The target is the contact-dependent growth inhibition system immunity protein from Actinomycetes.

Target sequence: MTAAPDPRRSVEQLTRSHWPDPPPGATRLVTVAHALRRRPVGELTVEQLRLLIGQRIDLPHLLPLALRVLRADPLAEGDLYPGDLLAAVLRCTAEDWSGCPGAEAEVRELARTSGIRP

Starting nanobody (VHH), numbered sequentially along the chain: QVQLVESGGGLVQAGGSLRLSCAASGSTFSILDMGWYRQAPGKQRDFLAVIPTGDFTGYADSVKGRFTISRDNAKNTAYLQMNSLKVEDTAVYYCAAVRPDDGDQAYWGQGTQVTVSS

A model of the two together, with the target as the first chain:
């Protein structure tokens, strides 16, 4: 069970896993993901969290941060549409949730109560 | 490549109802994040509603309780049920789709006119 991450540390530091630089011609998605792994997690925007979570990068540290955002605003919006962070988190599988006990139930409750229904 | 075709627009009196449809083709519909937007002359395009895959829906505050987004994956169609229409709902209504498994590529329909008369 990971503790709440120090917001001054990056994914690279928290995981102790250094990715090599992306090759020339890497897609935008690959290039951005490499860069974001070196950014302090407390500085990640909603879109940056959405992108990393959609790529299943460091979910044990990033899902708690995403939940903090979603508790404050279930319709938090990255670059796509209001609620796109919640949608990305809802795509997580049982294996994705295994490092974050209770998170799946909380996310599903947020989705149910977020103004989904009148 | 996803193609979206809106239908169901037209002229309606204030207080009335319309149901818009958005037929999608060219991709597996069930994975698309479907949404509705509108644009009045001289204004920016406004978000109305989103229905990503699963049970999550989101609405703009201006339409909560009056508009309902839904989808029928068997018919490759998303819907916007609009009740209690007001003159200020007059706009071109656009269907949108995002493919989260294809670099978050966004697709737009050509729009359908809704005119609400007093």
């Amino acid at each position: 069970m990971t503790a709440a991450p120090d917001p001054r540390r990056s994914v690279e530091q928290l995981t102790r896993s250094h990715w090599p630089d992306p090759p020339p011609g890497a897609t935008r998605l690959v290039t951005v993901a490499h860069a974001l792994r070196r950014r302090p997690v407390g500085e990640l925007t909603v879109e940056q969290l959405r992108l990393l979570i959609g790529q299943r990068i460091d979910l044990p540290h990033l899902l708690p941060l995403a939940l903090r955002v979603l508790r404050a605003d279930p319709l938090a919006e990255g670059d796509l549409y209001p609620g796109d962070l919640l949608a990305a988190v809802l795509r997580c599988t049982a294996e994705d949730w295994s490092g974050c006990p209770g998170a799946e139930a909380e996310v599903r409750e947020l989705a149910r109560t977020s103004g989904i229904r009148p | 490549q996803v193609q979206l075709v809106e239908s169901g627009g037209g002229l309606v009196q204030a207080g009335g109802s319309l149901r818009l449809s958005c037929a999608a083709s060219g991709s597996t519909f069930s994975i698309l994040d479907m949404g509705w937007y509108r644009q009045a002359p001289g204004k920016q395009r406004d978000f109305l509603a989103v229905i990503p895959t699963g049970d999550f829906t989101g609405y703009a505050d201006s339409v909560k309780g009056r508009f309902t987004i839904s989808r029928d994956n068997a018919k490759n169609t998303a819907y916007l049920q609009m009740n209690s229409l007001k003159v200020e709902d007059t706009a071109v209504y656009y269907c949108a789709a995002v493919r989260p498994d294809d670099g978050d590529q966004a697709y737009w329909g050509q729009g359908t006119q809704v005119t609400v008369s007093s």

All structures and changes in binding described here were predicted by computation, and none was measured.

## Variant 1: A106K

Under the A106K variant, interaction with the target was predicted to be favoured over that of the starting design. The binder's A106, in CDR3, had made no lasting contact, whereas lysine formed a hydrogen bond to the backbone of target L80. Its length and terminal amine probably let it reach an acceptor that alanine could not use. Binder F56 also gained contact with target A111. A106K was carried forward.

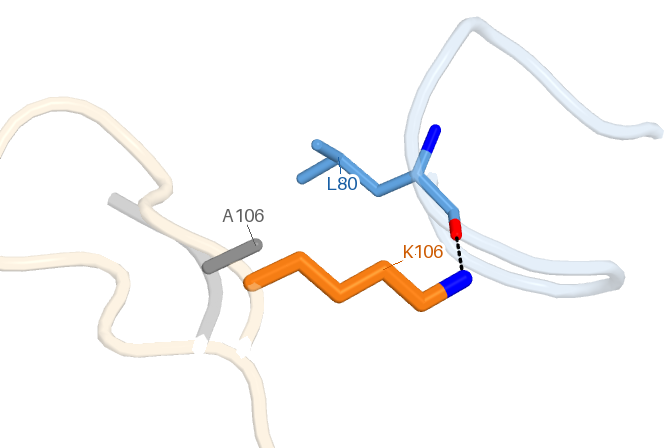
A106K beside target L80, with the old side chain in gray, the new one in orange and the target in blue. Each close-up shows one of several predicted models, with close polar atoms joined by dashes; the text goes by what most predictions agree on, which may be fewer bonds.

## Variant 2: F56W

With F56W, the modelled binder appeared to bind about as tightly as the best design so far. Binder F56, in CDR2, lay against a largely nonpolar patch formed by target L75, G83, L86, L90 and A111. Tryptophan kept those neighbours and added target A87, so the patch seemed to accept the larger ring without rewarding it. The mutation was not kept.

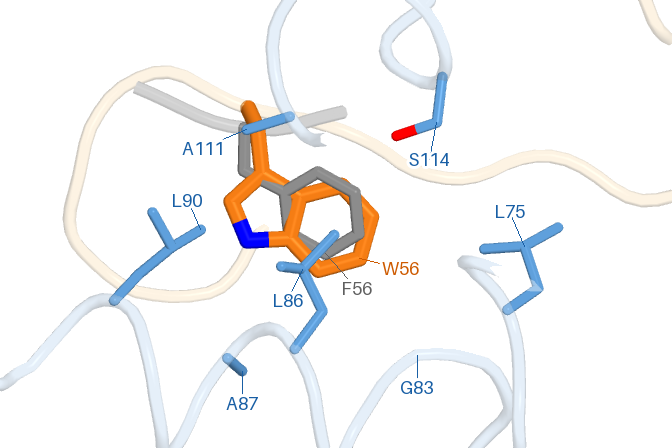
F56W among target L75, G83, L86, A87, L90, A111 and S114.

## Variant 3: D33M, F56G, V98N

The variant combining D33M, F56G and V98N was predicted to show far weaker binding than the best design so far. It could not be placed reliably on the target, leaving only the old contacts as a guide. Binder D33, in CDR1, had hydrogen-bonded to target Y81 and formed a salt bridge with target R91, while binder V98, in CDR3, had rested against target L80 and Y81. Losing the charge, the F56 ring and a nonpolar valine could each have contributed. All were discarded.

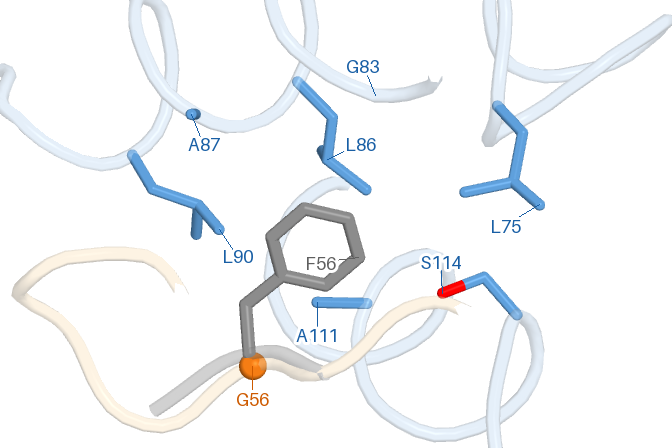
F56G laid onto the earlier design's pose, with target L75, G83, L86, A87, L90, A111 and S114.

## Variant 4: D33S, V50T, D104G

Due to D33S, V50T and D104G, the predicted interaction was severely undermined, and no dependable pose emerged. Binder D33 and D104 (CDR3) had formed salt bridges with target R91 and R50, respectively, which neither serine nor glycine could reproduce. Threonine also put a hydroxyl where binder V50, in CDR2, had met target Y81. The separate costs were unresolved, and the variant was dropped.

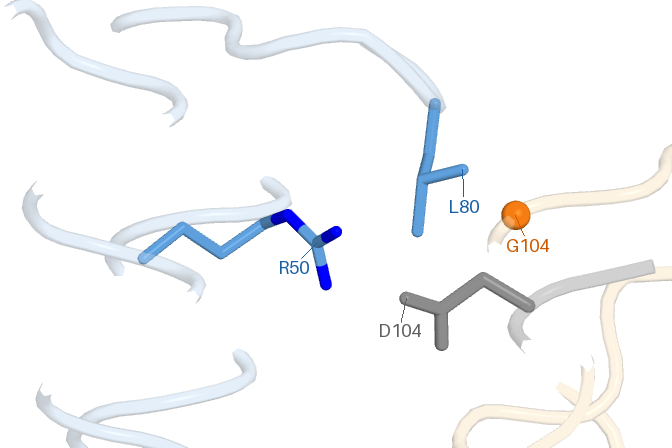
D104G laid onto the earlier design's pose, with target R50 and L80.

## Variant 5: P100E

Once P100E was introduced, the binder was predicted to bind much as before. Binder P100, in CDR3, had leaned against target R91, and glutamate kept that contact while adding a salt bridge. The cost of desolvating a carboxylate or giving up proline's rigidity may have offset the new attraction. Proline stayed.

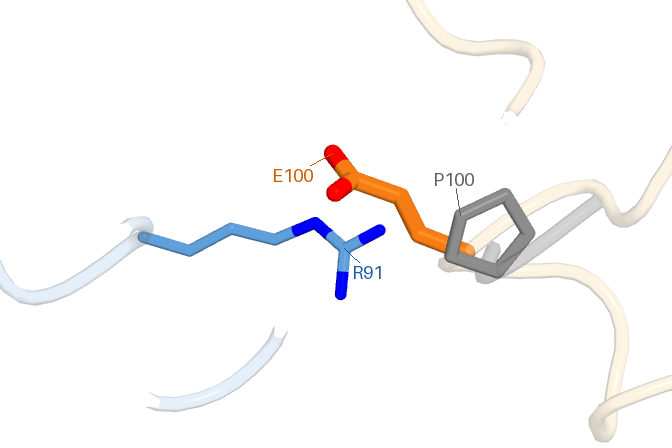
P100E next to target R91.

## Variant 6: V50I, T57A, V98L

With V50I, T57A and V98L applied, predicted binding was greatly reduced. Binder I50 still touched target Y81, but binder L98 lost that residue and kept only target L80. In CDR2, the hydrogen bond from T57 to the backbone of target I116 gave way to one between the backbones of A57 and target R117. The pose shifted, and binder K106 lost its hydrogen bond. Larger side chains may have crowded target Y81, although no mutation was isolated. None was kept.

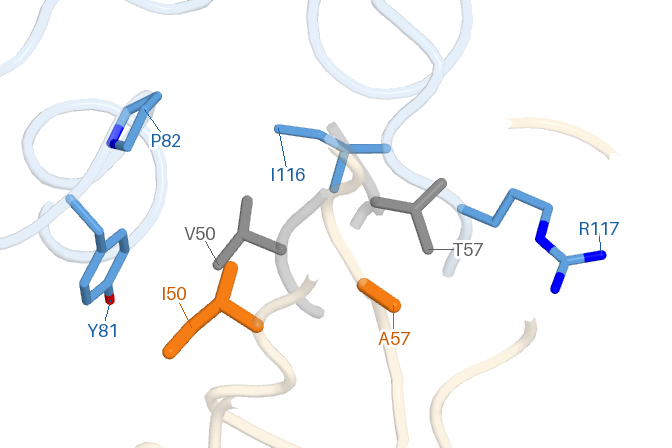
T57A and V50I with target Y81, P82, I116 and R117.

## Variant 7: Y59E

Under the Y59E variant, interaction with the target was computed to be disfavoured. Binder Y59, in CDR2, had rested on target I116, whereas glutamate only grazed target L75 and I116. A carboxylate was probably a poor substitute for an aromatic ring beside these hydrocarbon side chains. The best design so far still carried A106K alone.

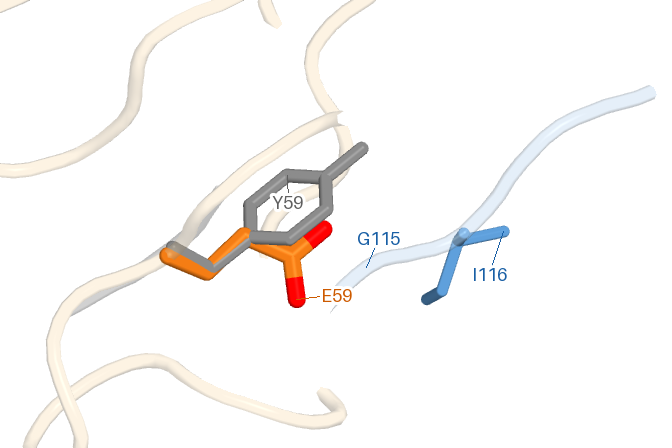
Y59E near target G115 and I116.

## Variant 8: D101L, D102E

With D101L and D102E, the modelled binder appeared to bind the target more tightly. Neither CDR3 aspartate had held a steady contact. Leucine now settled against target G54, where the lack of a side chain leaves the helix surface accessible, while glutamate only brushed target L29. The contacts suggested leucine as the larger contributor, but the mutations were not tried separately. Both joined A106K in the best design so far.

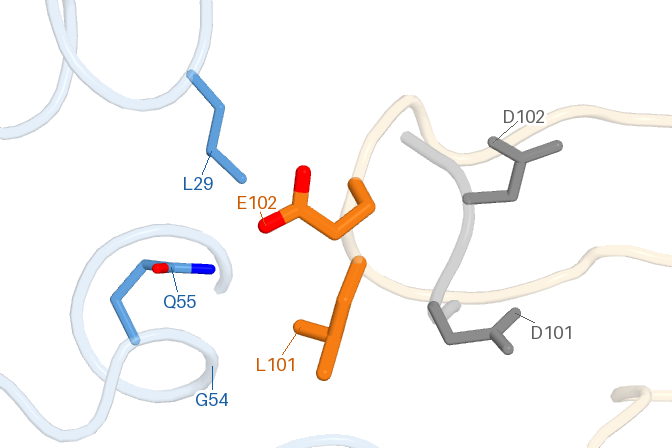
D101L and D102E with target L29, G54 and Q55, the old binder laid onto the new pose.

## Variant 9: P100K, D104V

The variant with P100K and D104V was predicted to bind more weakly than the best design so far. Lysine touched target L80 but brought a positive charge close to target R91, the proline's former partner. Valine preserved the contact of binder D104 with target L80, but not its salt bridge with target R50. Repulsion, the lost ion pair or both could explain the result, and neither mutation was kept.

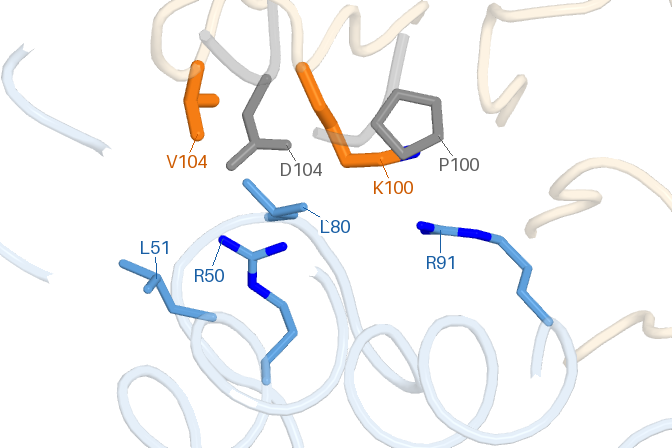
D104V and P100K with target R50, L51, L80 and R91.

## Variant 10: S30R, F56W, V98I

Due to S30R, F56W and V98I, the computed interaction was undermined. Binder position 30, in CDR1, made no steady contact before or after. Tryptophan covered most of the phenylalanine's patch and hydrogen-bonded to target S114, while isoleucine kept the valine's contacts with target L80 and Y81. These contacts did not explain the decline, though the earlier neutral result for F56W cast suspicion on its companions. The variant was set aside.

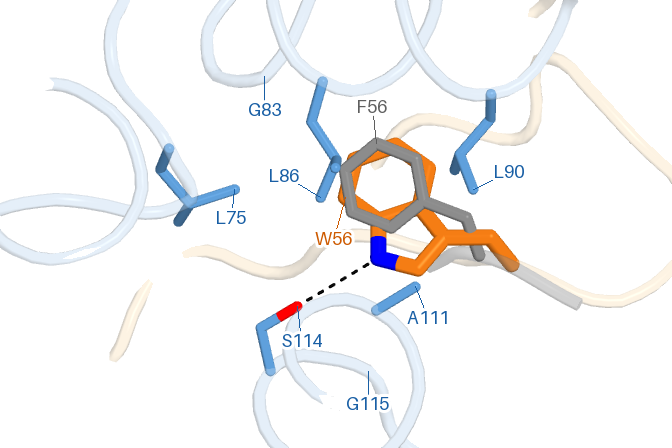
F56W with target L75, G83, L86, L90, A111, S114 and G115.

## Variant 11: P52V, L101G

Once P52V and L101G were made, the binder was predicted to hold the target more loosely. Valine at binder position 52, in CDR2, touched target Y81 and A87 as proline had. Glycine gave up the leucine's contact with target G54, and binder F56 came away from target L75, G83 and A87. Poorer packing in either loop could have been responsible, and both mutations were dropped.

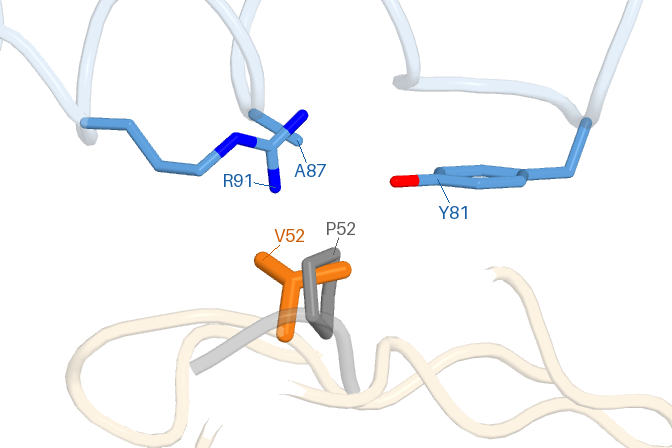
P52V beside target Y81, A87 and R91.

## Variant 12: D33R, F56I, D104E

With D33R, F56I and D104E applied, predicted binding was sharply reduced. The binder took a different pose, in which its R33 paired with target E95, its I56 lay on target P60 and H61, and its E104 scarcely reached target R56. Reversing the charge that had faced target R91 plausibly helped to dislodge the original arrangement, but the other mutations may have shared in that. None was carried forward.

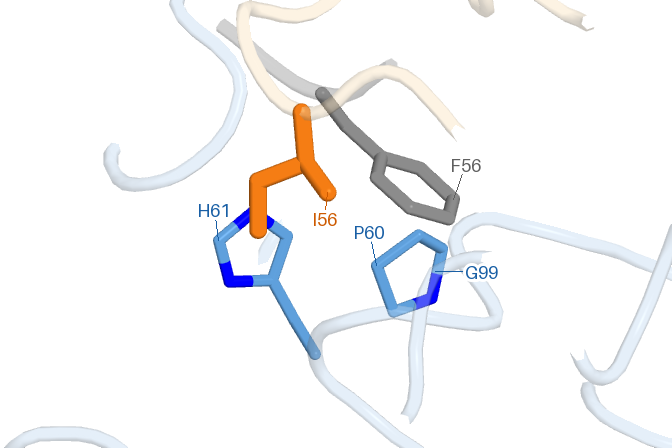
F56I with target P60, H61 and G99, the old binder laid onto the new pose.

## Variant 13: V98I

Under the V98I variant, the modelled interaction was disfavoured. Isoleucine touched target L80 and Y81 just as valine had, but the pose shifted and binder F56 lost target L75 and A111. The site seemed to have little room for even one more carbon, a reading consistent with variants 6 and 10, which also enlarged this side chain. Valine was retained.

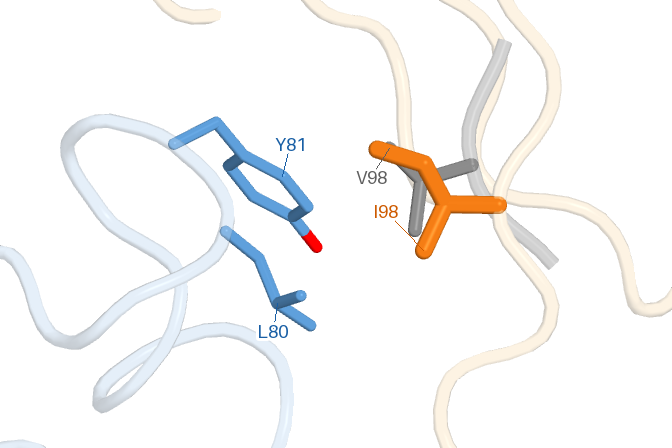
V98I against target L80 and Y81.

## Variant 14: D104P

With D104P, the binder appeared in the prediction to bind about as tightly as before. Proline lost the salt bridge to target R50 and only skimmed target R28, D79 and L80. However, it removed a negative charge near target E47, and the backbone of binder P100 gained a hydrogen bond to target R50, which may have compensated. The salt bridge thus looked replaceable, but the mutation was not adopted.

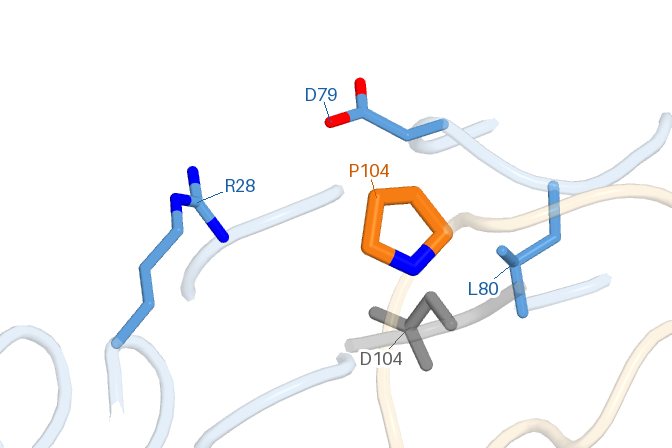
D104P with target R28, D79 and L80, the old binder laid onto the new pose.

## Variant 15: V50A, F56L, P100T

The variant carrying V50A, F56L and P100T was computed to show far weaker binding than the best design so far. Its placement was too uncertain to assign new contacts. Alanine offered less surface to target Y81, leucine lacked the ring that had covered the patch around target L90, and threonine replaced a rigid proline beside target R91. A cumulative loss of fit was plausible, and the variant was discarded.

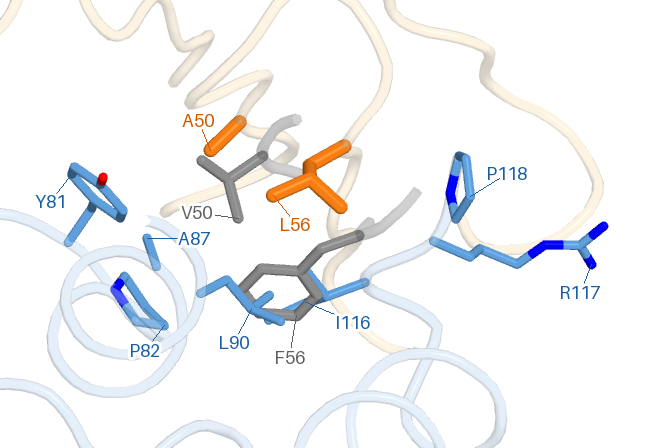
F56L and V50A with target Y81, P82, A87, L90, I116, R117 and P118.

## Variant 16: D33E, P52L, F56I

Due to D33E, P52L and F56I, the predicted interaction was badly undermined, with no trustworthy binding geometry. Glutamate preserved the charge of binder D33, but its extra length may have spoiled the bonds to target Y81 and R91. Leucine added bulk where proline had met target Y81 and A87, and isoleucine removed the aromatic ring at binder position 56. The effects could not be separated, and nothing was kept.

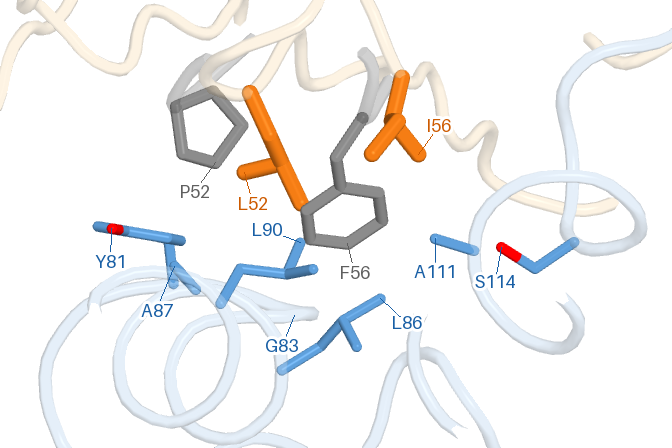
F56I and P52L with target Y81, G83, L86, A87, L90, A111 and S114.

## Variant 17: P52R, E102G

Once P52R and E102G were in place, the binder was predicted to bind far more loosely. Arginine hydrogen-bonded to the backbone of target A87, but lost the proline's contact with target Y81 and pressed against the like-charged target R91. The pose shifted, drawing binder F56 off target L75, G83 and L86. Since binder E102 had only brushed the target, arginine seemed the likelier cause. Both mutations were rejected.

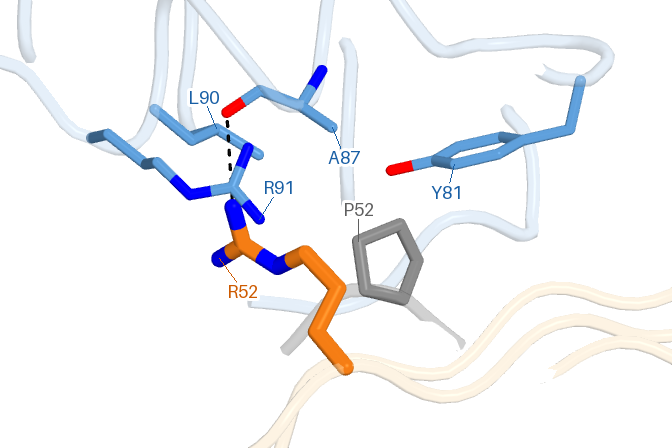
P52R among target Y81, A87, L90 and R91.

## Variant 18: P52T, F56W, G58I

With P52T, F56W and G58I applied, predicted binding was enhanced. In a shifted pose, binder W56 kept target L90 but left the rest of the old patch for target I116, R117 and P118. Binder I58, in CDR2, met target G83 and I116, where glycine had hardly made contact, and binder T52 only lightly touched target Y81 and A87.

The backbone of binder T57 paired with that of target R117, and the backbones of binder P100 and L101 hydrogen-bonded to target R50 and Q55, respectively. Binder D104 lost its hold on target R50 and L80. As F56W alone had been neutral in an earlier design, the gain probably depended on its companions, perhaps with isoleucine filling space the ring had left. All three were kept.

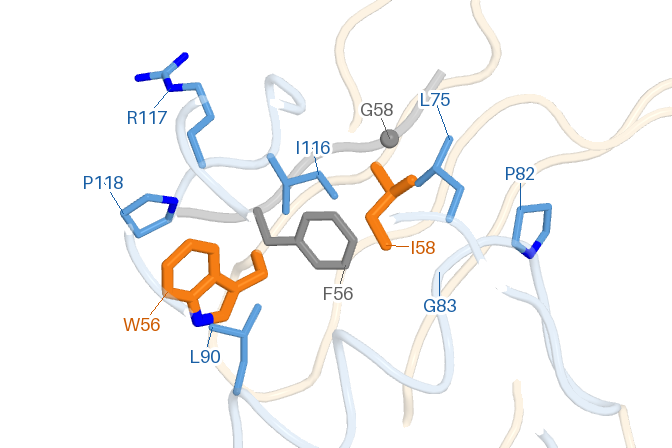
F56W and G58I with target L75, P82, G83, L90, I116, R117 and P118.

## The final design and what the target wants

The best design overall was variant 18, carrying P52T, F56W, G58I, D101L, D102E and A106K. It was predicted to bind far better than the starting design, and its interface was modelled with confidence.

Final sequence: QVQLVESGGGLVQAGGSLRLSCAASGSTFSILDMGWYRQAPGKQRDFLAVITTGDWTIYADSVKGRFTISRDNAKNTAYLQMNSLKVEDTAVYYCAAVRPLEGDQKYWGQGTQVTVSS

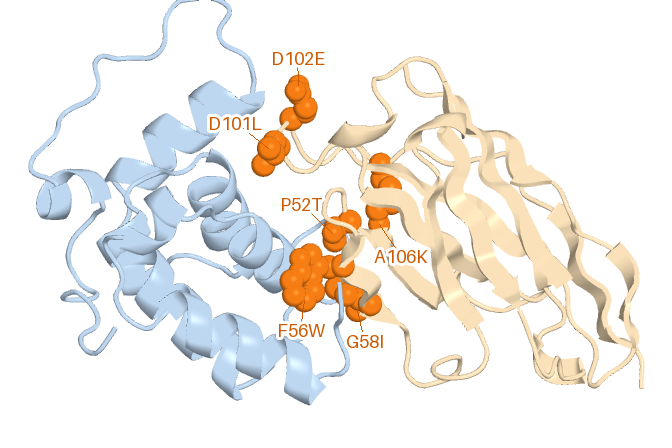
The whole final complex, with the target in pale blue, the binder in pale orange and the side chains that differ from the start as orange spheres.

The predictions favoured a close fit around target L80, Y81 and P82, supplied by the binder's compact V50 and V98 and its aromatic framework residue F47. The short, acidic binder D33 engaged both target Y81 and R91. Every variant replacing it fared far worse, though each carried other mutations too.

In CDR2, the predictions favoured an aromatic residue at binder position 56. The best arrangement combined W56 with a small T52 and a nonpolar I58, covering target G83, L90 and I116 to P118, alongside a backbone hydrogen bond from binder T57. In CDR3, they favoured lysine at 106 to reach the backbone of target L80, and leucine at 101, introduced with E102, against target G54. Binder position 104 did not need to be acidic.

The changes to avoid, on these predictions, were enlarging binder V98 or putting glutamate at binder position 59. Less certainly, because the evidence came from combined mutations, they included removing the ring at binder position 56 and placing positive charge near target R91 at binder positions 33, 52 or 100.